The starting design is a 122-residue nanobody (VHH) against the nucleotide exchange factor GrpE from Chitinophagaceae. Its position on the target is uncertain, so none of its contacts can be assigned reliably. All structures and outcomes here are computed predictions, untested by experiment.

Target sequence: MAPAFYIVNKYPIMPQHLWIKMANLVFELEKKLSTSQPSTGIVRNIDRMKTVLEEAGLLLLNPLGEPYNEARTDLEASITGEATGKLHVLDVIKPIVYTQQEGSRSLLQKGVVIVGNK

Starting nanobody: DVQLVESGGGLVQPGGSLRLSCAASGRISSILVMGWFRQAPGKEREFIGAIILRVSIPYYALSEKGRFTISRDNSKNTLYLQMNSLRPEDTAVYYCAAGRQAGESEGNFDYWGQGTLVTVSS

In silico complex, binder last:
């Protein structure tokens, strides 16, 4: 993993693991608020935090509902229920996080998911 | 609500290029990601790529081989798909989509255009 995370200008320099922790906190906050009808001001603040993460070069993907098989290298999955046939992502605990450069991306964090039949 | 209208589809020869456009209107401040899908006859709709609107950074399906480029014109709320080195297998209806979360599945996108047909044939 190249430290492309530090190519973006001036700093304060923040280590990659702290950017990933921030990404996880913003993702978790948005997920918890999705069930509570947050005010437009709160939604705007979440959107601004997501923008800061994106400007820092992170791409956060939510794999909810995607098909799962063991060939996927971008997920850490826990299986629930019967593990037969076609599995899908039923819940997302942590997002997939990439650092992104022109036309390519490097995996920084596997998504942490629960998979099952549905 | 958000309305998406694709344009630019048509007939093109193999090896050719085509640029699709998607004009967004309505409550466009409510969307954060716009992207492109396609559906070939008899197949499931597949993700091509999308762009994160506030930073104008695109991302693509892992299967994408670099022939397609997504860009936008912020002043016109228009998304583009530049398709190069087209092959008969690229024949499909191409759909513009918009939503609030980055992802690669149809469920990440809440608004859809009607589609524009691209036919790649000699």
């Amino acid at each position: 993993m190249a430290p492309a995370f530090y190519i973006v200008n001036k700093y304060p320099i923040m280590p990659q693991h702290l950017w990933i922790k921030m990404a996880n906190l913003v993702f978790e906050l948005e997920k918890k608020l999705s069930t509570s009808q947050p005010s437009t001001g709160i939604v705007r603040n979440i959107d601004r935090m997501k923008t800061v993460l994106e400007e820092a070069g992170l791409l956060l993907l939510n794999p909810l509902g995607e098909p799962y098989n063991e060939a996927r290298t971008d997920l850490e999955a826990s299986i629930t229920g019967e593990a037969t046939g076609k599995l899908h992502v039923l819940d997302v605990i942590k997002p997939i996080v990439y650092t992104q450069q022109e036309g390519s991306r490097s995996l920084l964090q596997k998504g942490v998911v629960i998979v099952g039949n549905k | 609500d958000v309305q998406l209208v694709e344009s630019g589809g048509g007939l093109v020869q193999p090896g050719g290029s085509l640029r699709l456009s998607c004009a967004a209107s309505g409550r466009i401040s409510s969307i954060l990601v716009m992207g492109w899908f396609r559906q070939a006859p008899g197949k499931e709709r597949e993700f091509i790529g999308a762009i994160i609107l506030r930073v104008s950074i695109p991302y693509y399906a892992l299967s994408e081989k670099g022939r397609f480029t997504i860009s936008r014109d912020n002043s016109k709320n228009t998304l583009y798909l530049q398709m190069n080195s087209l092959r008969p297998e690229d024949t499909a209806v191409y759909y513009c989509a918009a939503g609030r979360q980055a992802g690669e599945s149809e469920g990440n996108f809440d608004y859809w255009g009607q589609g524009t047909l691209v036919t790649v044939s000699s």

Residues are numbered sequentially along each chain, with no antibody numbering scheme. Mutations are always in the binder, whose binding loops are CDR1, CDR2 and CDR3. Each mutant is made from, and compared with, the best design so far, called the incumbent.

## Mutant 1: E104Y

An aromatic tyrosine replaces an acidic CDR3 residue that has no established partner. The mutant comes out behind in the prediction, and the starting design remains the incumbent. The binder's placement is still uncertain, so contacts cannot explain the loss.

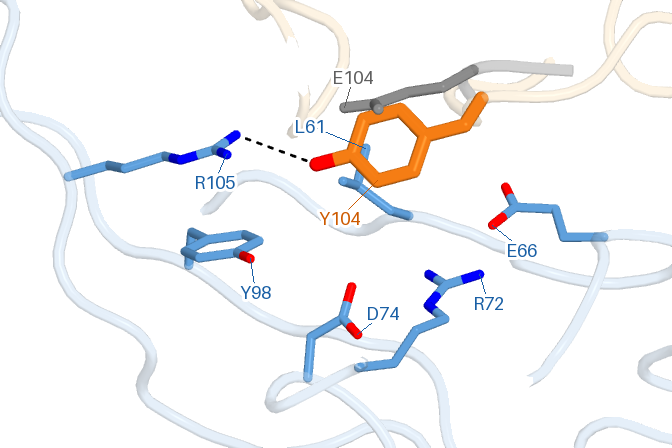
Binder mutation E104Y, with the old side chain in gray, the new one in orange, and target residues L61, E66, R72, D74, Y98 and R105 in blue. Here and below, any dashes link polar atoms that lie close in one sampled model; only those that persist from model to model count as bonds in the text.

## Mutant 2: A102L and G103I

Two small CDR3 neighbors, neither with assignable contacts, become bulky and hydrophobic. Predicted affinity decreases, and the pair is dropped. No reliable binding mode emerges. The added bulk may restrict the loop's shape, but the two effects cannot be separated.

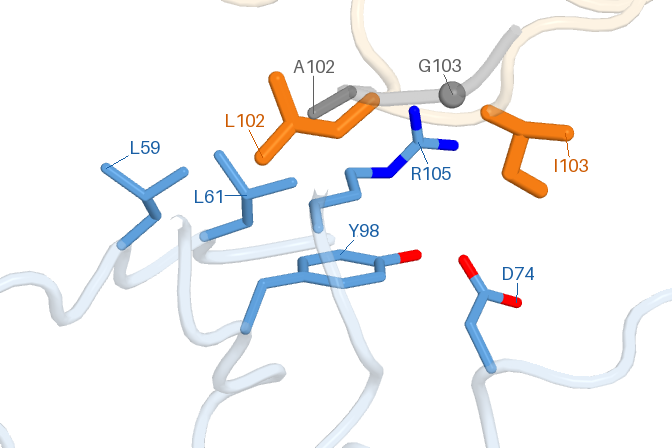
A102L and G103I, with the old binder laid onto the new pose and target L59, L61, D74, Y98 and R105 drawn.

## Mutant 3: R100Y

This mutation exchanges a positively charged CDR3 arginine, whose partners are undefined, for a neutral ring. The change is computed to be unfavorable and is not kept. With neither design placed securely, the cause remains open.

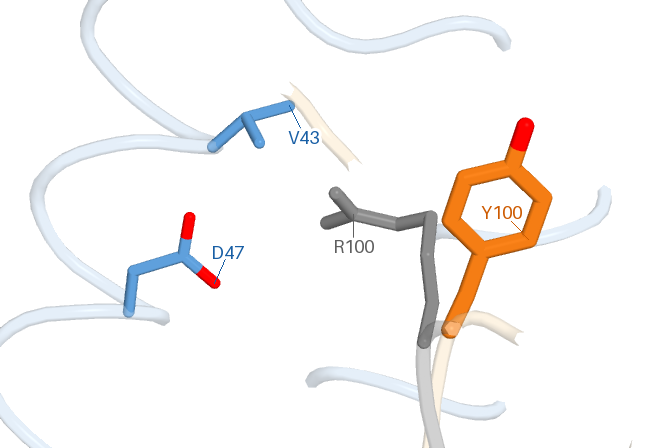
R100Y shown with target V43 and D47.

## Mutant 4: Y59L

In CDR2, a tyrosine with no dependable contacts becomes leucine, giving up its ring and hydroxyl. The result is a predicted loss, so the starting design stays. The modelled complex is again too uncertain to supply a reason.

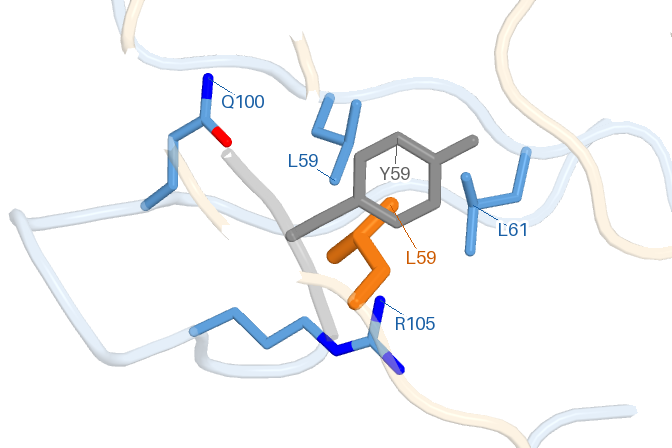
Y59L shown with target L59, L61, Q100 and R105.

## Mutant 5: G107R

A CDR3 glycine with no assigned partner acquires a long, positively charged side chain. The modelled interaction gets stronger, and this mutant becomes the incumbent. The binder now has a defined position, with R107 lying against target L64. Arginine has a hydrocarbon stem that can cover a leucine, so the benefit may be nonpolar. Replacing glycine may also make the loop less flexible.

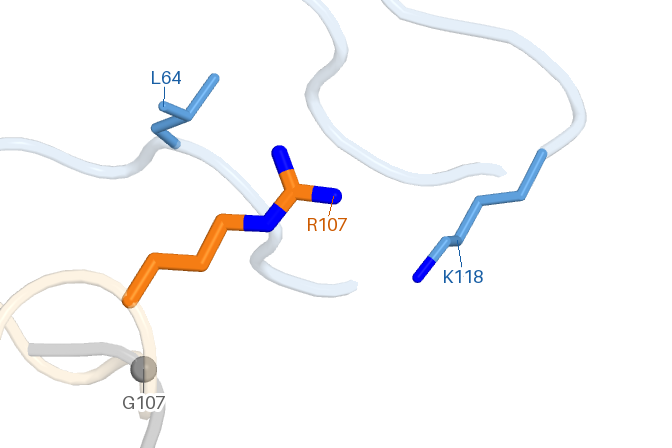
G107R shown with target L64 and K118.

## Mutant 6: V55I and E104T

In the incumbent, V55 of CDR2 rests against target E54 and E55, while binder E104 forms a salt bridge with target R105. The first grows by one carbon and the second becomes short and neutral. Predicted affinity decreases sharply, and neither mutation is retained. The binder can no longer be placed reliably. Either change, or both, could be responsible.

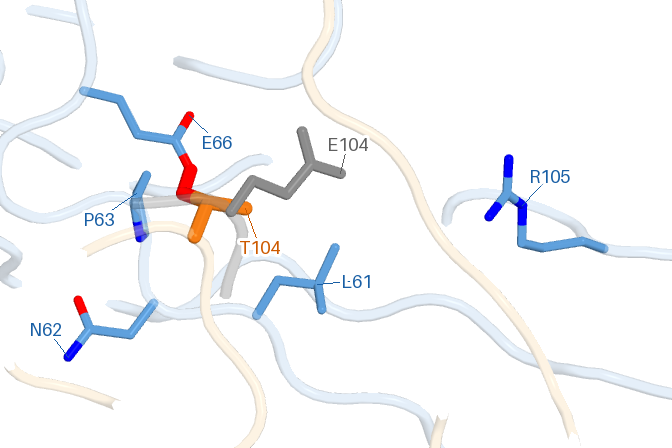
E104T shown with target L61, N62, P63, E66 and R105.

## Mutant 7: E104D

The glutamate paired with target R105 is shortened by one carbon and keeps its charge. This mutant comes out far behind in the prediction, leaving the G107R design in place. Its binding mode is unresolved. A negative charge alone appears insufficient here, and the reach of glutamate or its influence on loop shape may matter.

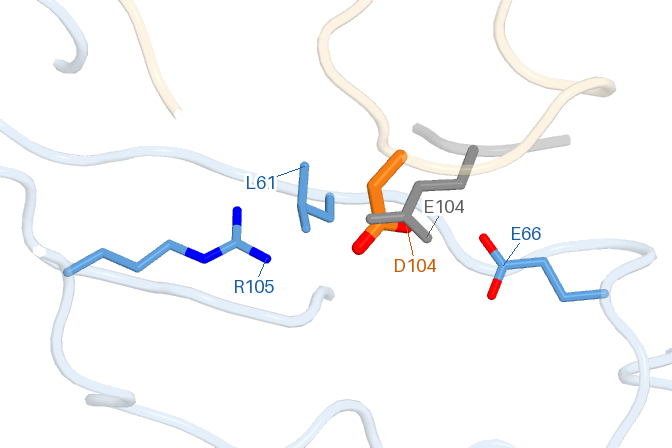
E104D shown with target L61, E66 and R105.

## Mutant 8: V55N and R100Y

A polar asparagine replaces the valine beside target E54 and E55. Tyrosine replaces binder R100, which makes a salt bridge with target D47 and a backbone hydrogen bond to target K50. The pair produces a large predicted loss and is discarded. No trustworthy contacts remain to inspect. Tyrosine cannot preserve the salt bridge, and R100Y is also unfavorable alone in the starting design, but the share due to V55N is unknown.

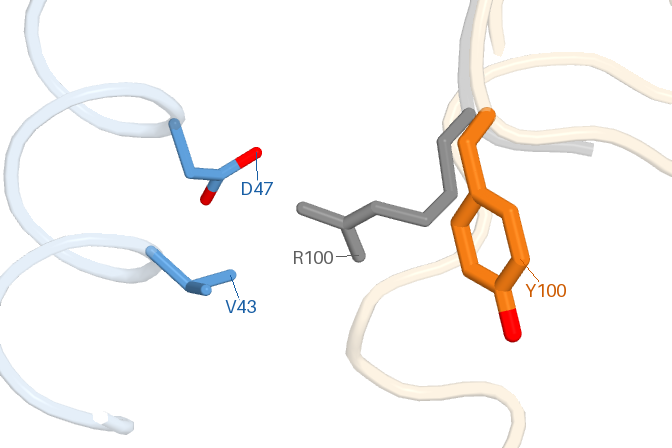
R100Y shown with target V43 and D47.

## Mutant 9: L32Y

In CDR1, a leucine that touches target D47 becomes tyrosine. Predicted affinity increases, and L32Y joins G107R in the incumbent. The new side chain lies across target D47, K50 and E54 and hydrogen bonds to E54. These residues occupy successive turns of a helix, and tyrosine probably suits them by covering their carbon stems while offering a hydroxyl to an acid. The gain comes despite binder R54 losing contact with target T51, and binder V55 with target E55.

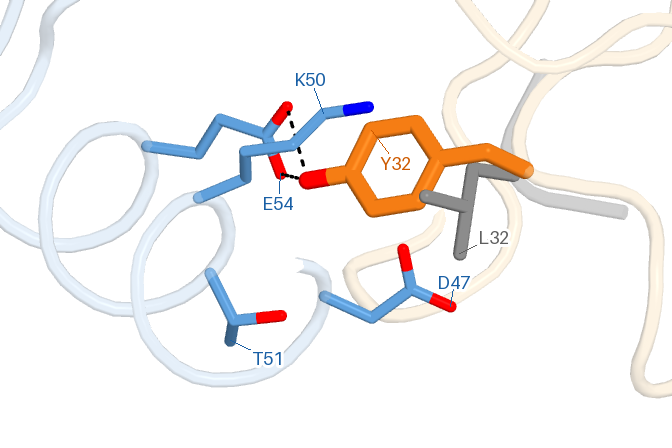
L32Y shown with target D47, K50, T51 and E54.

## Mutant 10: S105N and N108L

Both CDR3 residues hydrogen bond to the backbone of a target loop, the serine at L64 and the asparagine at N62. Replacing them together is computed to be favorable, and both mutations are carried forward. Binder N105 sits against target G65 and hydrogen bonds to its backbone, while binder L108 covers target N62 and L64. Elsewhere, hydrogen bonds disappear between the binder's P58 backbone and target Q100, and between binder Q101 and target E30. Adding nonpolar contact around L64 while retaining a polar link to the loop may explain the gain, although neither mutation can be credited separately.

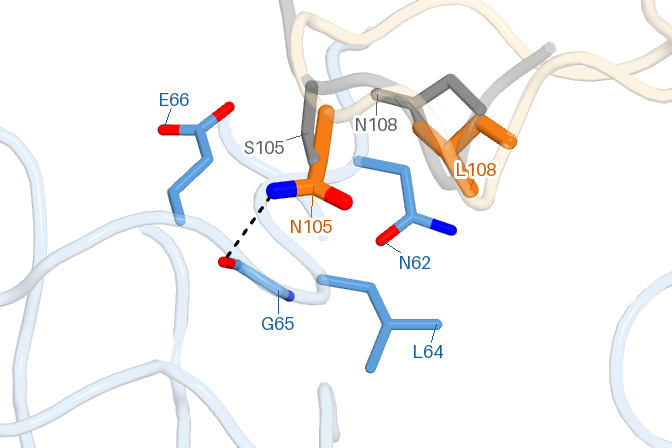
S105N and N108L shown with target N62, L64, G65 and E66.

## Mutant 11: R100F

Phenylalanine replaces an arginine that now forms salt bridges with target E30 and D47. That arginine also lies near the like charge of target K50, to which its backbone hydrogen bonds. The modelled interaction gets much weaker, and the incumbent is unchanged. F100 keeps the backbone bond but loses the salt bridges, and binder L108 comes away from target L64. As tyrosine also fares poorly here, pairing with the acids probably outweighs any repulsion from the lysine.

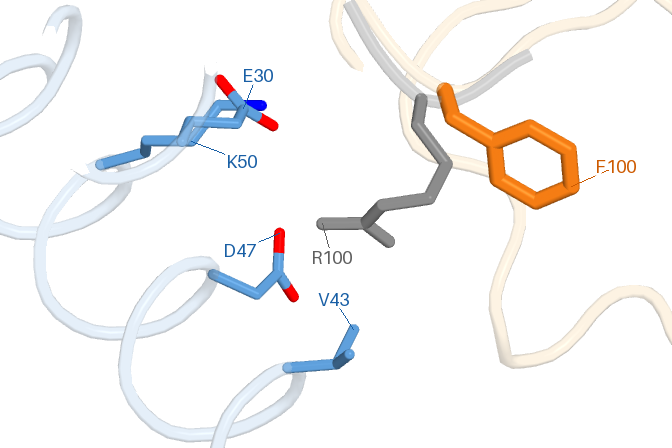
R100F shown with target E30, V43, D47 and K50.

## Mutant 12: V55I

The CDR2 valine touching target E54 gains one carbon, this time with no accompanying mutation. A large predicted loss follows, so valine stays. Isoleucine still reaches target E54, but binder Y32 no longer meets target D47. The extra bulk might shift the binder along the helix, though so modest a change in contacts does not explain the size of the loss.

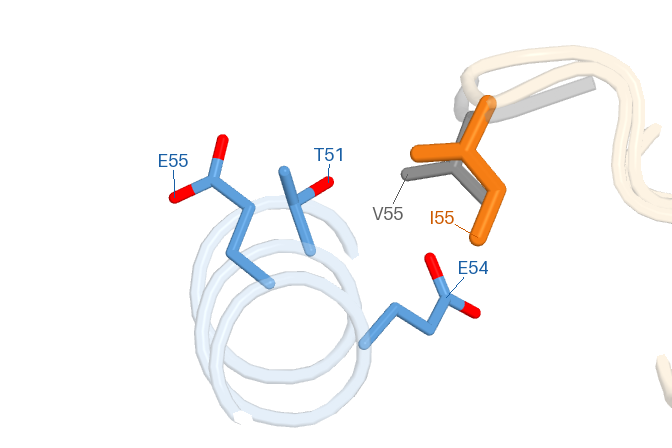
V55I shown with target T51, E54 and E55.

## Mutant 13: G103S

Serine replaces a CDR3 glycine that only grazes target L61 and N62. The mutant comes out behind in the prediction and is set aside. S103 nevertheless hydrogen bonds to the backbone of target N62. The binder's P58 backbone also regains its bond to target Q100, and binder L62 and E104 meet target R105 and L61, respectively. These additions do not account for the loss. The loop may need a backbone conformation that glycine adopts most easily.

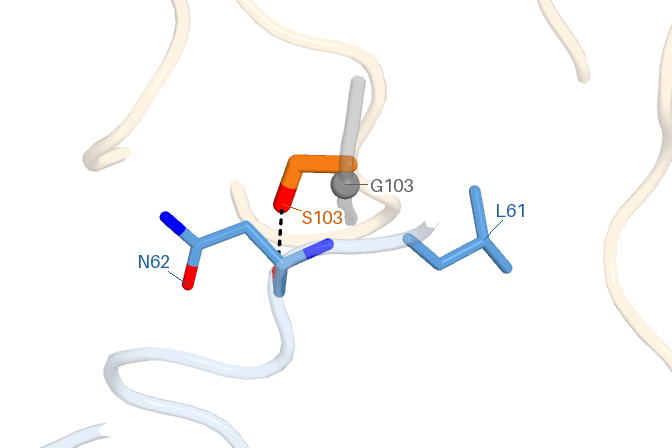
G103S shown with target L61 and N62.

## Mutant 14: E104T

In this incumbent, binder E104 lies near the like charge of target E66 and has no salt bridge to target R105. Changing it to neutral threonine is computed to be strongly unfavorable, and glutamate is retained. T104 touches and hydrogen bonds to target E66, but the wider interface rearranges. Binder R54 gains a salt bridge with target E54, and binder I57 and Q101 meet target L59 and E30. Meanwhile, binder Y32, I52 and Y59 lose their respective contacts with target D47, E54 and L61. Given the losses with tyrosine and aspartate too, glutamate may support the overall fit in a way its immediate contacts do not show.

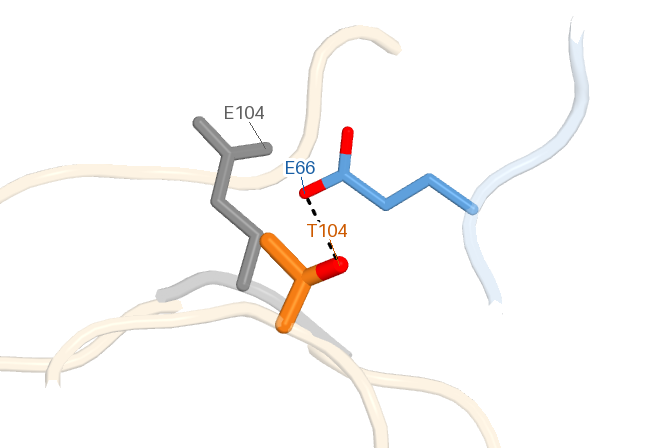
E104T shown with target E66.

## Mutant 15: Y32D and G103L

Aspartate replaces the tyrosine that spans target D47, K50 and E54 and hydrogen bonds to E54 and the T51 backbone. Leucine replaces the glycine at the edge of target L61 and N62. Predicted affinity decreases steeply, and both mutations are rejected. The binder loses its defined position. An acid facing an acidic helix and a bulky residue in place of glycine are both plausible causes, which this mutant cannot distinguish.

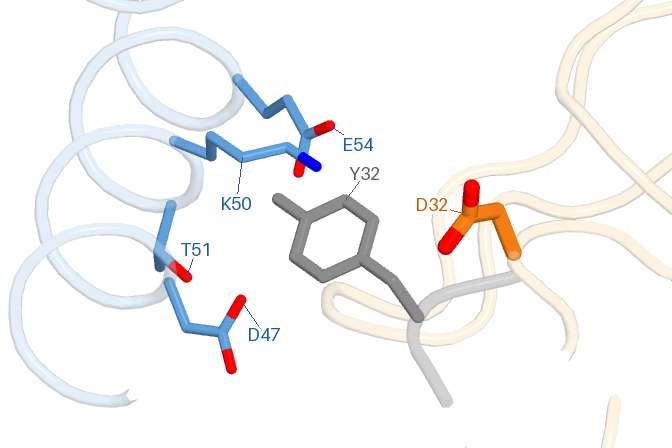
Y32D shown with target D47, K50, T51 and E54.

## Mutant 16: Y32S

The same tyrosine, lying along the target helix from D47 to E54, becomes serine, which has a hydroxyl but no ring. The mutant falls far behind the incumbent in the prediction and is not adopted. S32 only brushes target K50, and binder L108 loses contact with target L64. The ring probably matters both for covering the helix and for carrying the hydroxyl within reach of its partners.

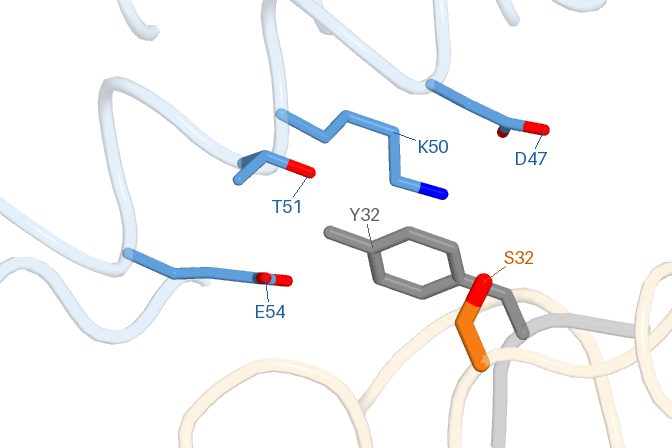
Y32S shown with target D47, K50, T51 and E54.

## Mutant 17: I52E

A hydrophobic CDR2 residue resting on target E54 becomes glutamate. The modelled interaction gets far weaker, so isoleucine remains. The mutant cannot be positioned with confidence. Repulsion from target E54, together with lost nonpolar contact, is a likely explanation.

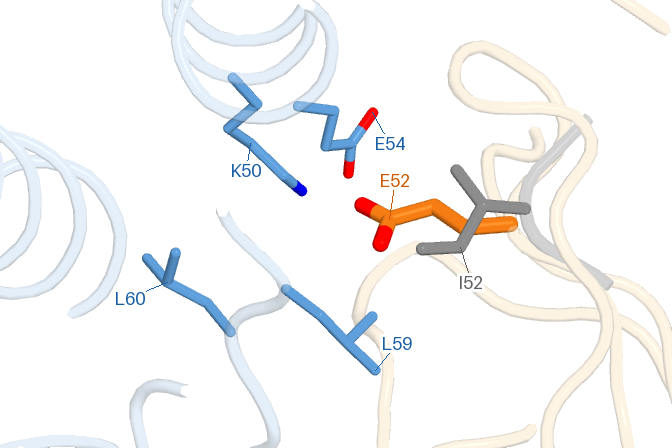
I52E, with the mutant laid onto the earlier design's pose and target K50, E54, L59 and L60 drawn.

## The best design and what the target favors

The best design in the series is mutant 10, which carries L32Y, S105N, G107R and N108L. It comes out far ahead of the starting design in the prediction, and its interface is modelled with moderate confidence.

Final nanobody: DVQLVESGGGLVQPGGSLRLSCAASGRISSIYVMGWFRQAPGKEREFIGAIILRVSIPYYALSEKGRFTISRDNSKNTLYLQMNSLRPEDTAVYYCAAGRQAGENERLFDYWGQGTLVTVSS

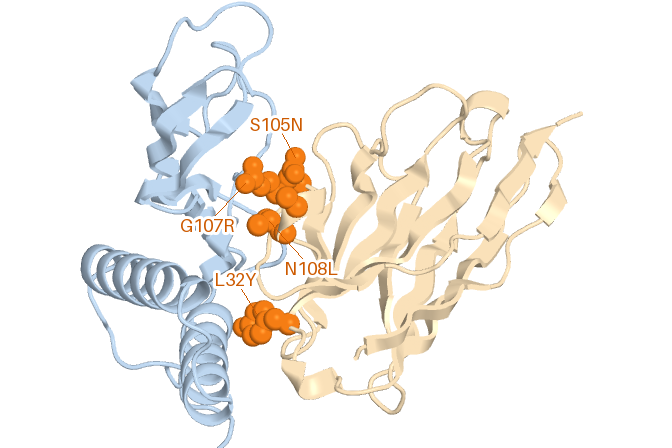
The whole final complex, with the target in pale blue, the binder in pale orange and the side chains that differ from the start as orange spheres.

On the target's largely acidic helical surface, the predictions favor tyrosine at binder position 32, long enough to cover target D47, K50 and E54 and able to hydrogen bond there. They favor arginine at binder position 100 to pair with target E30 and D47. Binder I52 and V55 supply nonpolar contact around target E54, and even the step from valine to isoleucine is costly at 55.

Along the target strand and loop from L61 to G65, the predictions favor a mixture of hydrogen bonding and nonpolar cover. Binder Y59 rests on target L61, binder Q101 and the A102 backbone bond to target N62, and the long side chain of binder R107 meets target L64. Asparagine at binder position 105 and leucine at 108 are favored as a pair, bonding to the target's G65 backbone and covering its N62 and L64.

The predictions argue against a small side chain at binder position 32, an acid at 52, and aromatic replacements at 100. They also favor keeping binder G103 and E104. Replacements at both positions can add a hydrogen bond and still lower predicted affinity, so a new contact is best judged by its effect on the whole interface.